# Mutational Analysis of a Minibinder Against a Microlunatus HPt Domain Protein

The target was an HPt domain-containing protein from Microlunatus, and the sequence studied may represent only one of its domains. Its binding site was mainly helical. One stretch presented small and branched hydrophobic side chains bordered by arginines, while another offered glycine, serine, threonine and phenylalanine.

Target sequence: MSEKNDTNAGRPSADGQSRSGGDPTTDISSGTSSGTSPDAAEALHRVADIADRARERNIGRAGDLAAWASIGRAGRISAEQRGEAAEIAHQLAGSAGTFGYQAATDVAREVERLFGEADGAEAWTRLTECVRDLVRRLQEPPELTALE

Starting minibinder, 67 residues: SKKEKQEAYTKLFKTVKKLDFSSDFSVLKNKLSSIFKKLGVEFPDDKKKLAKKIVDLLESFYKEAEN

The predicted pose of the binder on its target:
Amino acid sequence: MSEKNDTNAGRPSADGQSRSGGDPTTDISSGTSSGTSPDAAEALHRVADIADRARERNIGRAGDLAAWASIGRAGRISAEQRGEAAEIAHQLAGSAGTFGYQAATDVAREVERLFGEADGAEAWTRLTECVRDLVRRLQEPPELTALE
Amino acid sequence: SKKEKQEAYTKLFKTVKKLDFSSDFSVLKNKLSSIFKKLGVEFPDDKKKLAKKIVDLLESFYKEAEN
Repeated sequence: MSEKNDTNAGRPSADGQSRSGGDPTTDISSGTSSGTSPDAAEALHRVADIADRARERNIGRAGDLAAWASIGRAGRISAEQRGEAAEIAHQLAGSAGTFGYQAATDVAREVERLFGEADGAEAWTRLTECVRDLVRRLQEPPELTALE
Repeated sequence: SKKEKQEAYTKLFKTVKKLDFSSDFSVLKNKLSSIFKKLGVEFPDDKKKLAKKIVDLLESFYKEAEN
């Protein structure tokens, strides 16, 4: 009992062969794609994945900003560190709105400004509140309002 | 400008999230062509190329925004 006799490649189709190819009308799909191809569906998943990666990166940035805000509130932040914190806020603002967090972009711009300019306890309290607000917004679902 | 491009990426993402890819290609082109123009990118010839280009554009923006 042997079974290789039916799959055999020794079939000459390889060359003088037809081309199954000889009627490669197989480019005819089964004709049931309703317009959303597998490629389109995959692209939509990858777009969602990009947005999730952007959100996770921005959550990390917000955590770093919270740490810098704490250090600054304690009076222990250097001018260089304030510049680094402002740059992190700048990066967050530059991408958050694109991926569904416009309000976080607006808050991140204020955080950037405050790291550059904050002076005195009131400013550091405001900065801490802004960073907490930023963290909260990024942990919520994206703004999915159908803006039509 | 950089601000205009960022706004175009935002519109691209928002439009794509609502987009019905079962629509005719001309409908997709009408919804997306001005965005592609603002990004300085030639509009693709068919839906398959369009889907791939959208992903490439958003991935590129994601990587650029890392800096």

All structures and outcomes described here were computed predictions, untested by experiment. In each round, a script chose mutations and applied them to the current lead, initially the starting design, which met the target chiefly through helices 1 and 3. Below, target residues are identified as such, and all others belong to the binder.

## Round 1: F13M, L58W and E66Y

Phe13 in helix 1 lay against target Val47, Ala51 and Phe99, Leu58 in helix 3 against target Val47, and loop residue Glu66 against target Arg57. The combined mutations were predicted to be strongly affinity-reducing. No reliable binding geometry emerged. Reshaping both side chains around target Val47 may have spoiled the hydrophobic fit, although no mutation could be blamed individually.

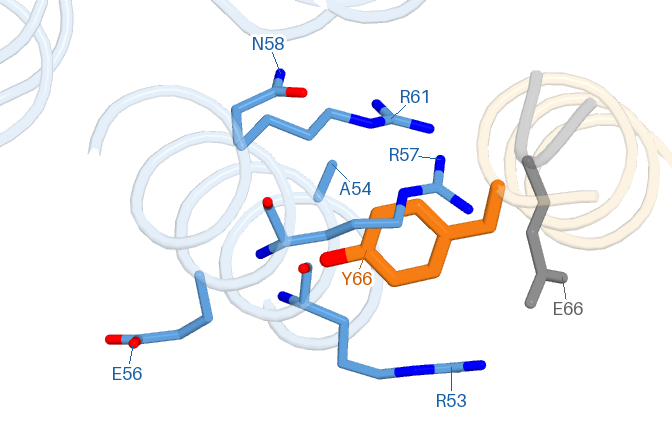
E66Y superimposed on the earlier pose, with the old side chain gray, the new one orange, and target residues including Arg57 and Arg61 blue. Throughout, dashed lines are the polar contacts of just the one model drawn; the text follows the consensus of the predictions, so the two can differ.

## Round 2: Q6R and K48L

Gln6 in helix 1 hydrogen-bonded to the backbone of target Gly94, and Lys48 in helix 3 rested on target Asp39. Carrying both mutations, the binder formed a far weaker predicted interaction than the current lead. It could not be placed with confidence, so a disrupted backbone bond or the loss of charge beside the aspartate remained conjectures.

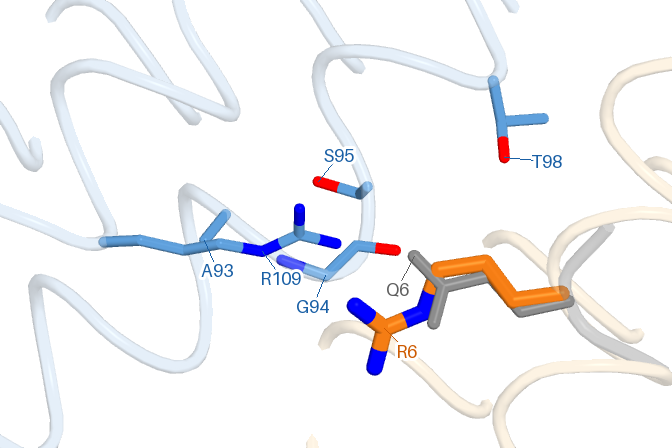
Q6R superimposed on the earlier pose, near target Gly94, Thr98 and Arg109.

## Round 3: F61S

Phe61 in helix 3 covered target Ser95, Thr98 and Phe99. Serine was expected to leave the binder holding the target much less tightly. Ser61 only grazed target Thr98, while Thr10 lost its hydrogen bond to that residue and Lys18 its contact with target Glu148. A small polar side chain probably could not replace the ring's broad nonpolar surface.

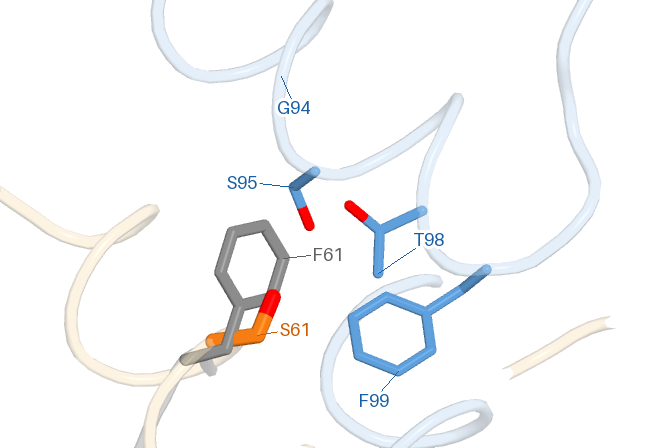
F61S beside target Ser95, Thr98 and Phe99.

## Round 4: T10S and N67Q

Thr10 in helix 1 hydrogen-bonded to target Thr98, whereas terminal Asn67 only brushed target Glu87 and Gln91. The prediction classed this pair as affinity-reducing. Ser10 still touched target Thr98 but without the bond, Gln67 stayed peripheral, and Lys18 lost contact with target Glu148. Threonine's methyl group may have helped orient its hydroxyl, though T10S was not tested alone.

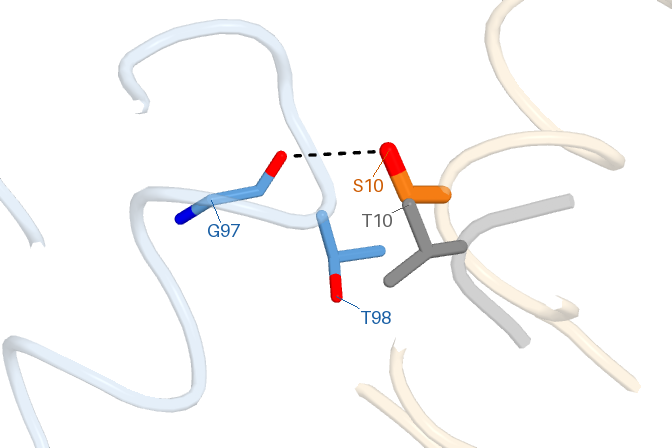
T10S beside target Gly97 and Thr98.

## Round 5: Q6H

Gln6 sat against target Gly94 and bonded to its backbone. With histidine there, the modelled interaction was weaker than that of the current lead. His6 kept the contact but lacked the hydrogen bond in this variant, which plausibly contributed. Contacts of Lys18 with target Glu148 and of Phe61 with target Ser95 also lapsed. The starting design remained the lead.

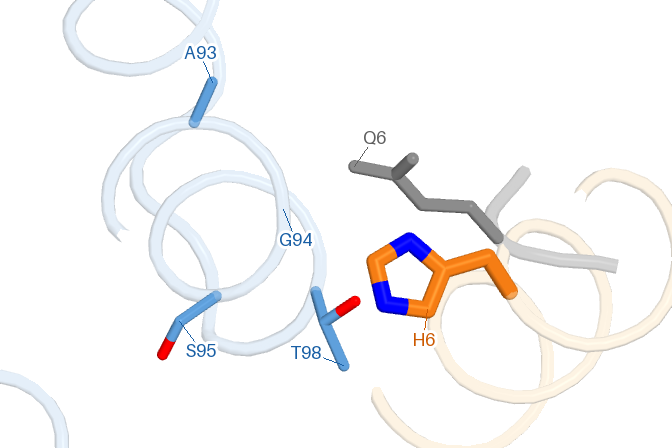
Q6H near target Gly94, Ser95 and Thr98.

## Round 6: Q6H, K17M and E66G

Gln6 bonded to target Gly94, Lys17 in helix 1 had no persistent partner, and Glu66 leaned on target Arg57. Together, the mutations were predicted to tighten binding, and the variant became the current lead.

Here His6 did make the backbone hydrogen bond. Met17 reached target Val47 and Phe13 gained target Leu144, while Gly66 made only glancing contacts and Lys18 left target Glu148. Added hydrophobic packing offered a plausible explanation. Because Q6H alone had been unfavorable, the gain apparently required at least one of the accompanying mutations.

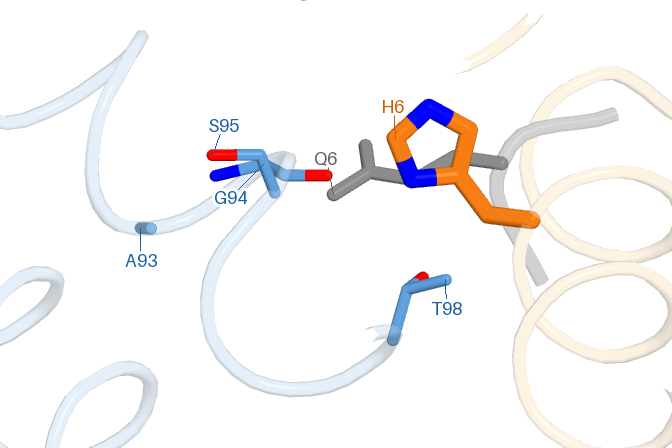
Q6H with target Ala93, Gly94, Ser95 and Thr98.

## Round 7: K18Y and K48R

In the new lead, Lys18 in helix 1 scarcely reached target Ala146, and Lys48 only skimmed target Asp39. The pair was computed to be roughly affinity-neutral and was not retained. Tyr18 lay along target Leu144, Thr145 and Ala146, bonding to the leucine's backbone, and Arg48 settled against target Asp39. Lys14 lost its packing with target Ala146, which may have offset these additions.

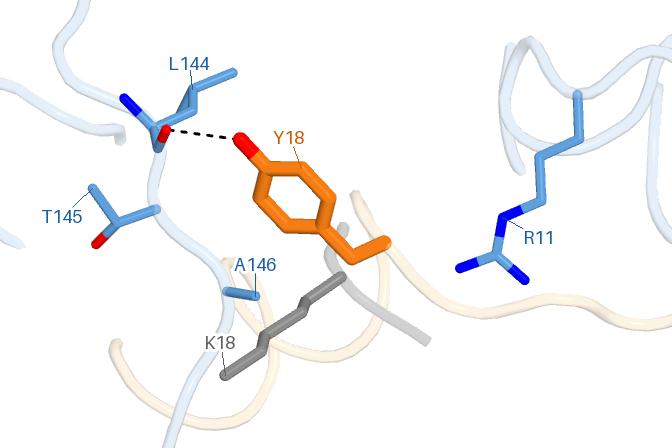
K18Y beside target Leu144, Thr145 and Ala146.

## Round 8: T10V and Y62F

Thr10 bonded to target Thr98, and Tyr62 in helix 3 nestled among target Ile50, Arg53, Ala54 and Arg57. The double mutant's predicted interaction was far weaker than the current lead's. No dependable complex was obtained. Each mutation removed a hydroxyl while roughly preserving shape, suggesting that at least one of those polar groups mattered.

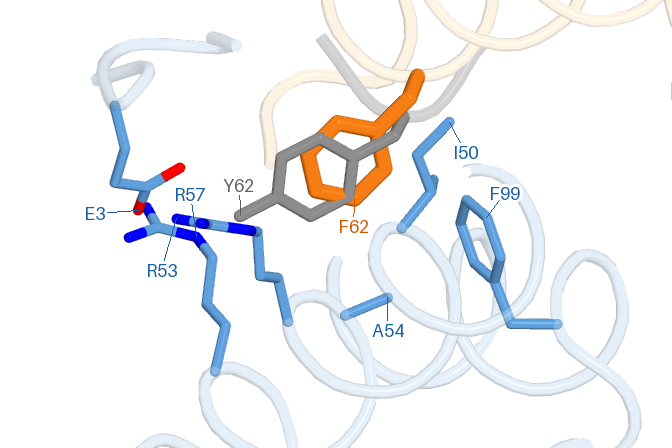
Y62F among target Ile50, Arg53, Ala54 and Arg57.

## Round 9: K18T

Lys18 had only marginal contact with target Ala146. Threonine was expected to leave the binder attached more tightly, and K18T joined the current lead. Thr18 merely brushed target Leu144, and Lys14 lost its close contact with target Ala146, so the contacts did not explain the improvement.

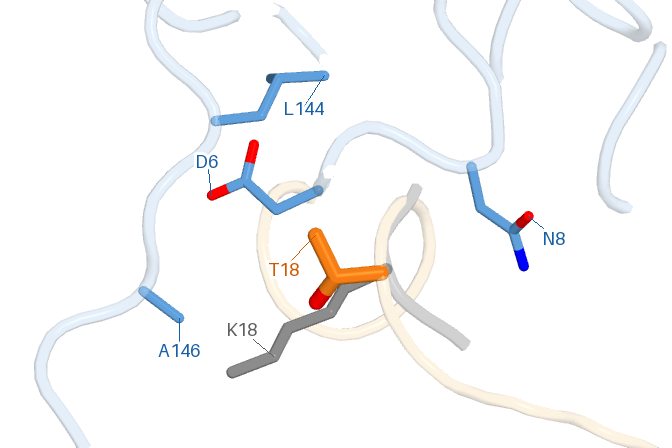
K18T near target Leu144 and Ala146.

## Round 10: F61L

The Phe61 ring spanned target Ser95, Thr98 and Phe99. Its replacement by leucine was modelled as affinity-reducing. Leu61 held target Thr98 and Phe99 but no longer covered the serine. Taken with the large penalty for F61S, this suggested that a smaller hydrophobic side chain could do only part of the ring's work.

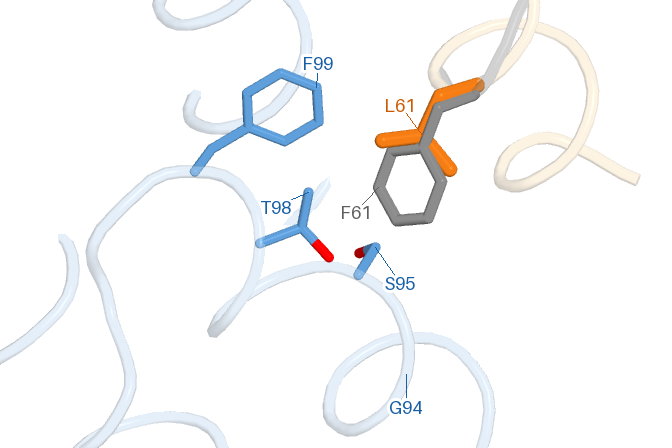
F61L beside target Ser95, Thr98 and Phe99.

## Round 11: K14R

Lys14 in helix 1 lightly touched target Gly100 and the target loop from Glu143 to Ala146. Carrying K14R, the binder approximately matched the current lead in predicted affinity, and the lead was unchanged. Arg14 pressed against target Leu144 and Leu147, but Met17 lost target Val47, possibly an even exchange.

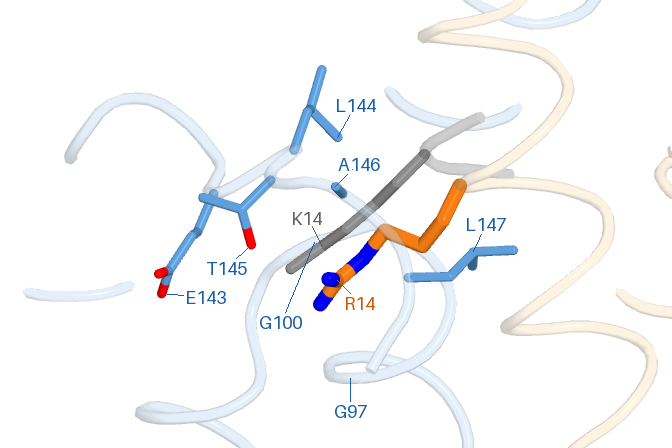
K14R beside the target segment from Glu143 to Leu147.

## Round 12: Y62E

Tyr62 contacted target Ile50, Arg53, Ala54 and Arg57, and its backbone hydrogen-bonded to the last of these. Glutamate was predicted to loosen binding. Glu62 formed a salt bridge with target Arg57 and touched target Ile50, Ala54 and Phe99. Elsewhere, Leu58 gained target Ile50 and Phe61 lost target Ser95. The ion pair probably could not compensate for replacing an aromatic ring with a charge on a partly nonpolar surface.

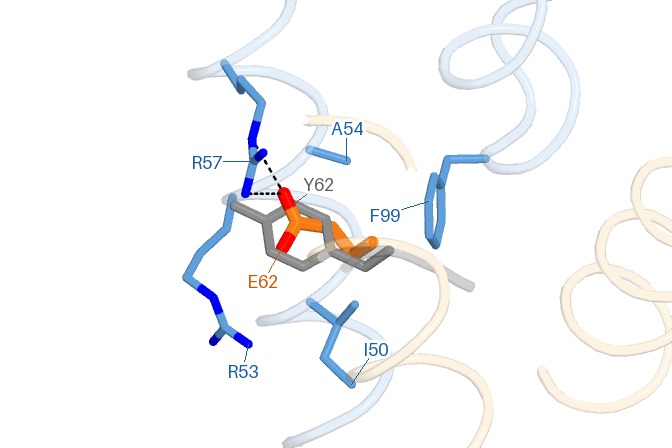
Y62E among target Ile50, Ala54, Arg57 and Phe99.

## Round 13: K48R, E59K and F61L

Along helix 3, Lys48 grazed target Asp39, Glu59 lay on target Ile50 and formed a salt bridge with target Arg53, and Phe61 covered the patch around target Thr98. The set was computed to be severely affinity-reducing. Its binding geometry was uncertain. Charge reversal beside target Arg53 may have compounded the cost already seen for F61L.

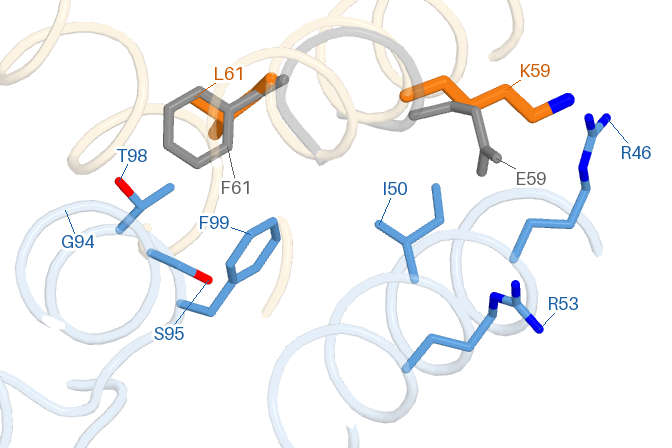
F61L and E59K with target Ile50, Arg53, Thr98 and Phe99.

## Round 14: M17Y and V55N

Met17 touched target Val47, while Val55 in helix 3 fitted against target Ala43 and Arg46. With both mutations, the modelled interaction fell far below that of the current lead. No trustworthy arrangement was found. Crowding by tyrosine or burial of a polar amide could have been responsible, but the two were not separated.

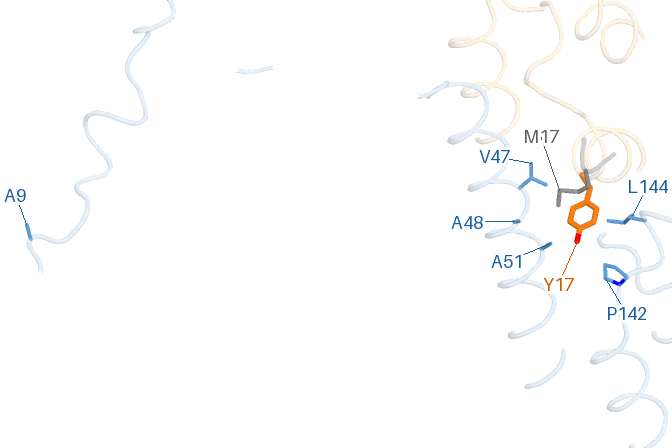
M17Y near target Val47, Ala51 and Leu144.

## Round 15: K5R and A51L

Lys5 in helix 1 made no lasting target contact, and the binder's Ala51 in helix 3 hardly reached target Asp39 and Ala43. The mutations were expected to make binding tighter, and both entered the current lead.

Leu51 packed against target Asp39, Ala40 and Ala43, while Arg5 remained unengaged. The Asn67 backbone gained hydrogen bonds to target Arg57 and Arg61, as Ala65 lost its bond to the latter and Phe21 withdrew from target Ala40. Leucine plausibly filled space that alanine had left open, although its contribution was not isolated.

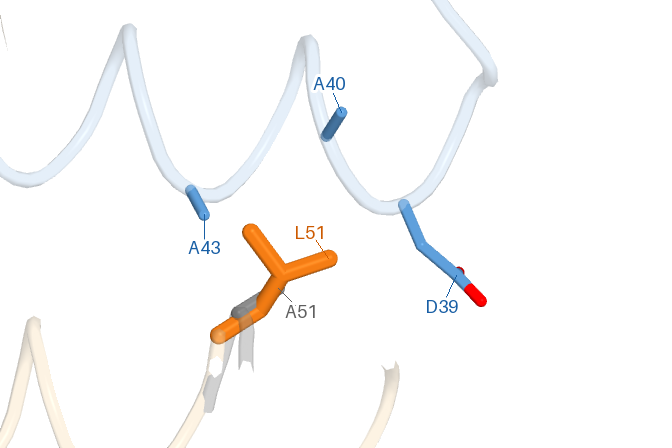
A51L beside target Asp39, Ala40 and Ala43.

## Round 16: Y9F, F13M and D20P

Tyr9 in helix 1 skimmed target Thr98, Phe13 sat among target Val47, Ala51, Phe99 and Leu144, and loop residue Asp20 had no stable partner. The prediction marked the combination as affinity-reducing. Met13 contacted target Val47, Thr98 and Phe99, while Phe9 and Pro20 stayed peripheral. Phe21 gained target Ala40 and Ala43, and the Asn67 bonds gave way to the earlier Ala65 bond. Methionine may have filled the hydrophobic patch less well, though the other mutations could also have contributed.

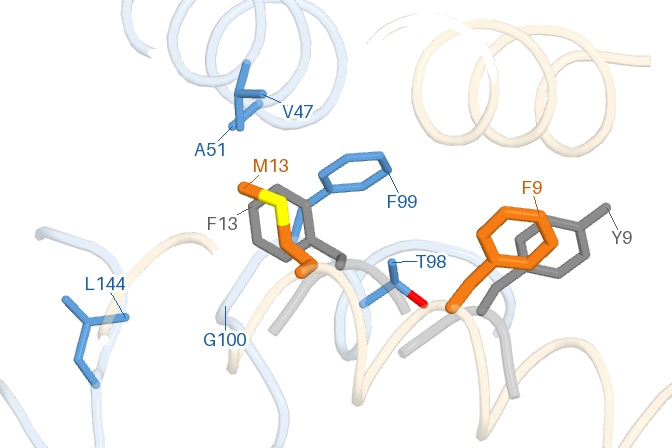
F13M and Y9F with target Val47, Ala51, Thr98 and Phe99.

## Round 17: Y9L, K14Y and T15Y

These helix 1 residues made only light contacts: Tyr9 with target Thr98, Lys14 with the region around target Leu144, and Thr15 with target Ala146. The triple mutant formed a weaker predicted interaction than the current lead. Leu9 stayed marginal, Tyr14 lay along target Thr145 to Leu147, and Tyr15 hydrogen-bonded to target Glu148. Met17 replaced Phe21 on target Leu44, and the Asn67 bonds again yielded to that of Ala65. Contacts with the target's possibly mobile tail may have been worth little.

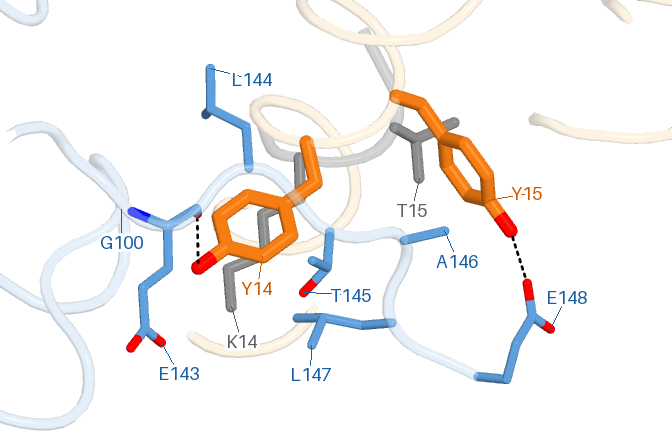
K14Y and T15Y beside the target segment from Glu143 to Glu148.

## Round 18: K2G, K14Y and V55A

Lys2 in helix 1 hydrogen-bonded to target His90, Lys14 brushed the target's tail, and Val55 rested on target Ala43 and Arg46. The mutations were predicted to leave the binder less tightly bound. Gly2 lost target His90 and Ala55 kept only target Arg46, while Tyr14 packed along the tail and bonded to the backbone of target Glu143. Asp56 and Glu59 gained salt bridges to target Arg46, and the Ala65 bond again replaced those of Asn67. The contacts lost by shortening side chains may have outweighed the gains.

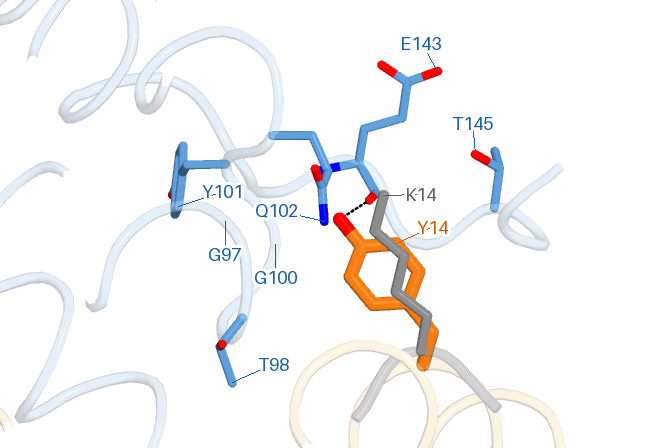
K14Y near target Gly100, Glu143 and Thr145.

## The final design and the target's preferences

The best design arose in round 15 and carried K5R, Q6H, K17M, K18T, A51L and E66G. Its interface was modelled with confidence, and its predicted binding was far better than that of the starting design.

Final sequence: SKKERHEAYTKLFKTVMTLDFSSDFSVLKNKLSSIFKKLGVEFPDDKKKLLKKIVDLLESFYKEAGN

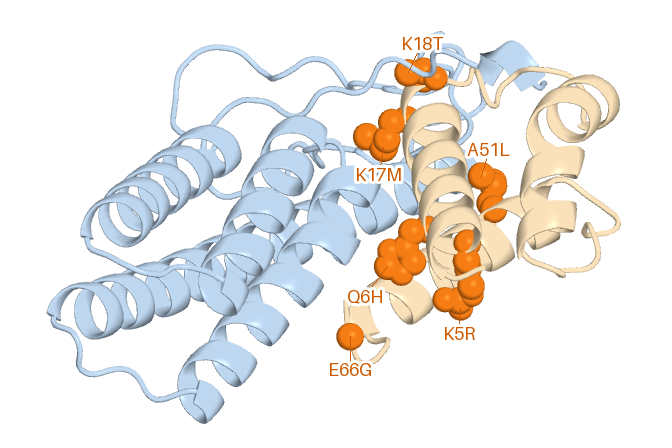
The final complex, with the target pale blue, the binder pale orange, and side chains differing from the start shown as orange spheres.

The predictions favored a hydrophobic center built on aromatic residues: Phe13 against target Val47 and Phe99, Phe61 across target Ser95, Thr98 and Phe99, and Tyr62 between target Ile50 and Arg57. Single mutations supported this directly at positions 61 and 62. Val16, Phe21, Leu51, Val55 and Leu58 extended the nonpolar surface along the target helix.

Around this center, the preferred design placed hydrogen-bonding side chains at positions 2, 6 and 10, facing target His90, Gly94 and Thr98 respectively, and an acidic residue at 59 opposite target Arg53. Threonine was favored over lysine at 18, for no evident structural reason.

The predictions argued against shrinking Phe61 or replacing Tyr62 with an acid. More tentatively, since these mutations came in groups, they disfavored replacing Thr10 or Phe13, reversing the charge at 59, and making position 55 smaller or polar. Variants that added bulky contacts with the target's tail brought no predicted gain in affinity.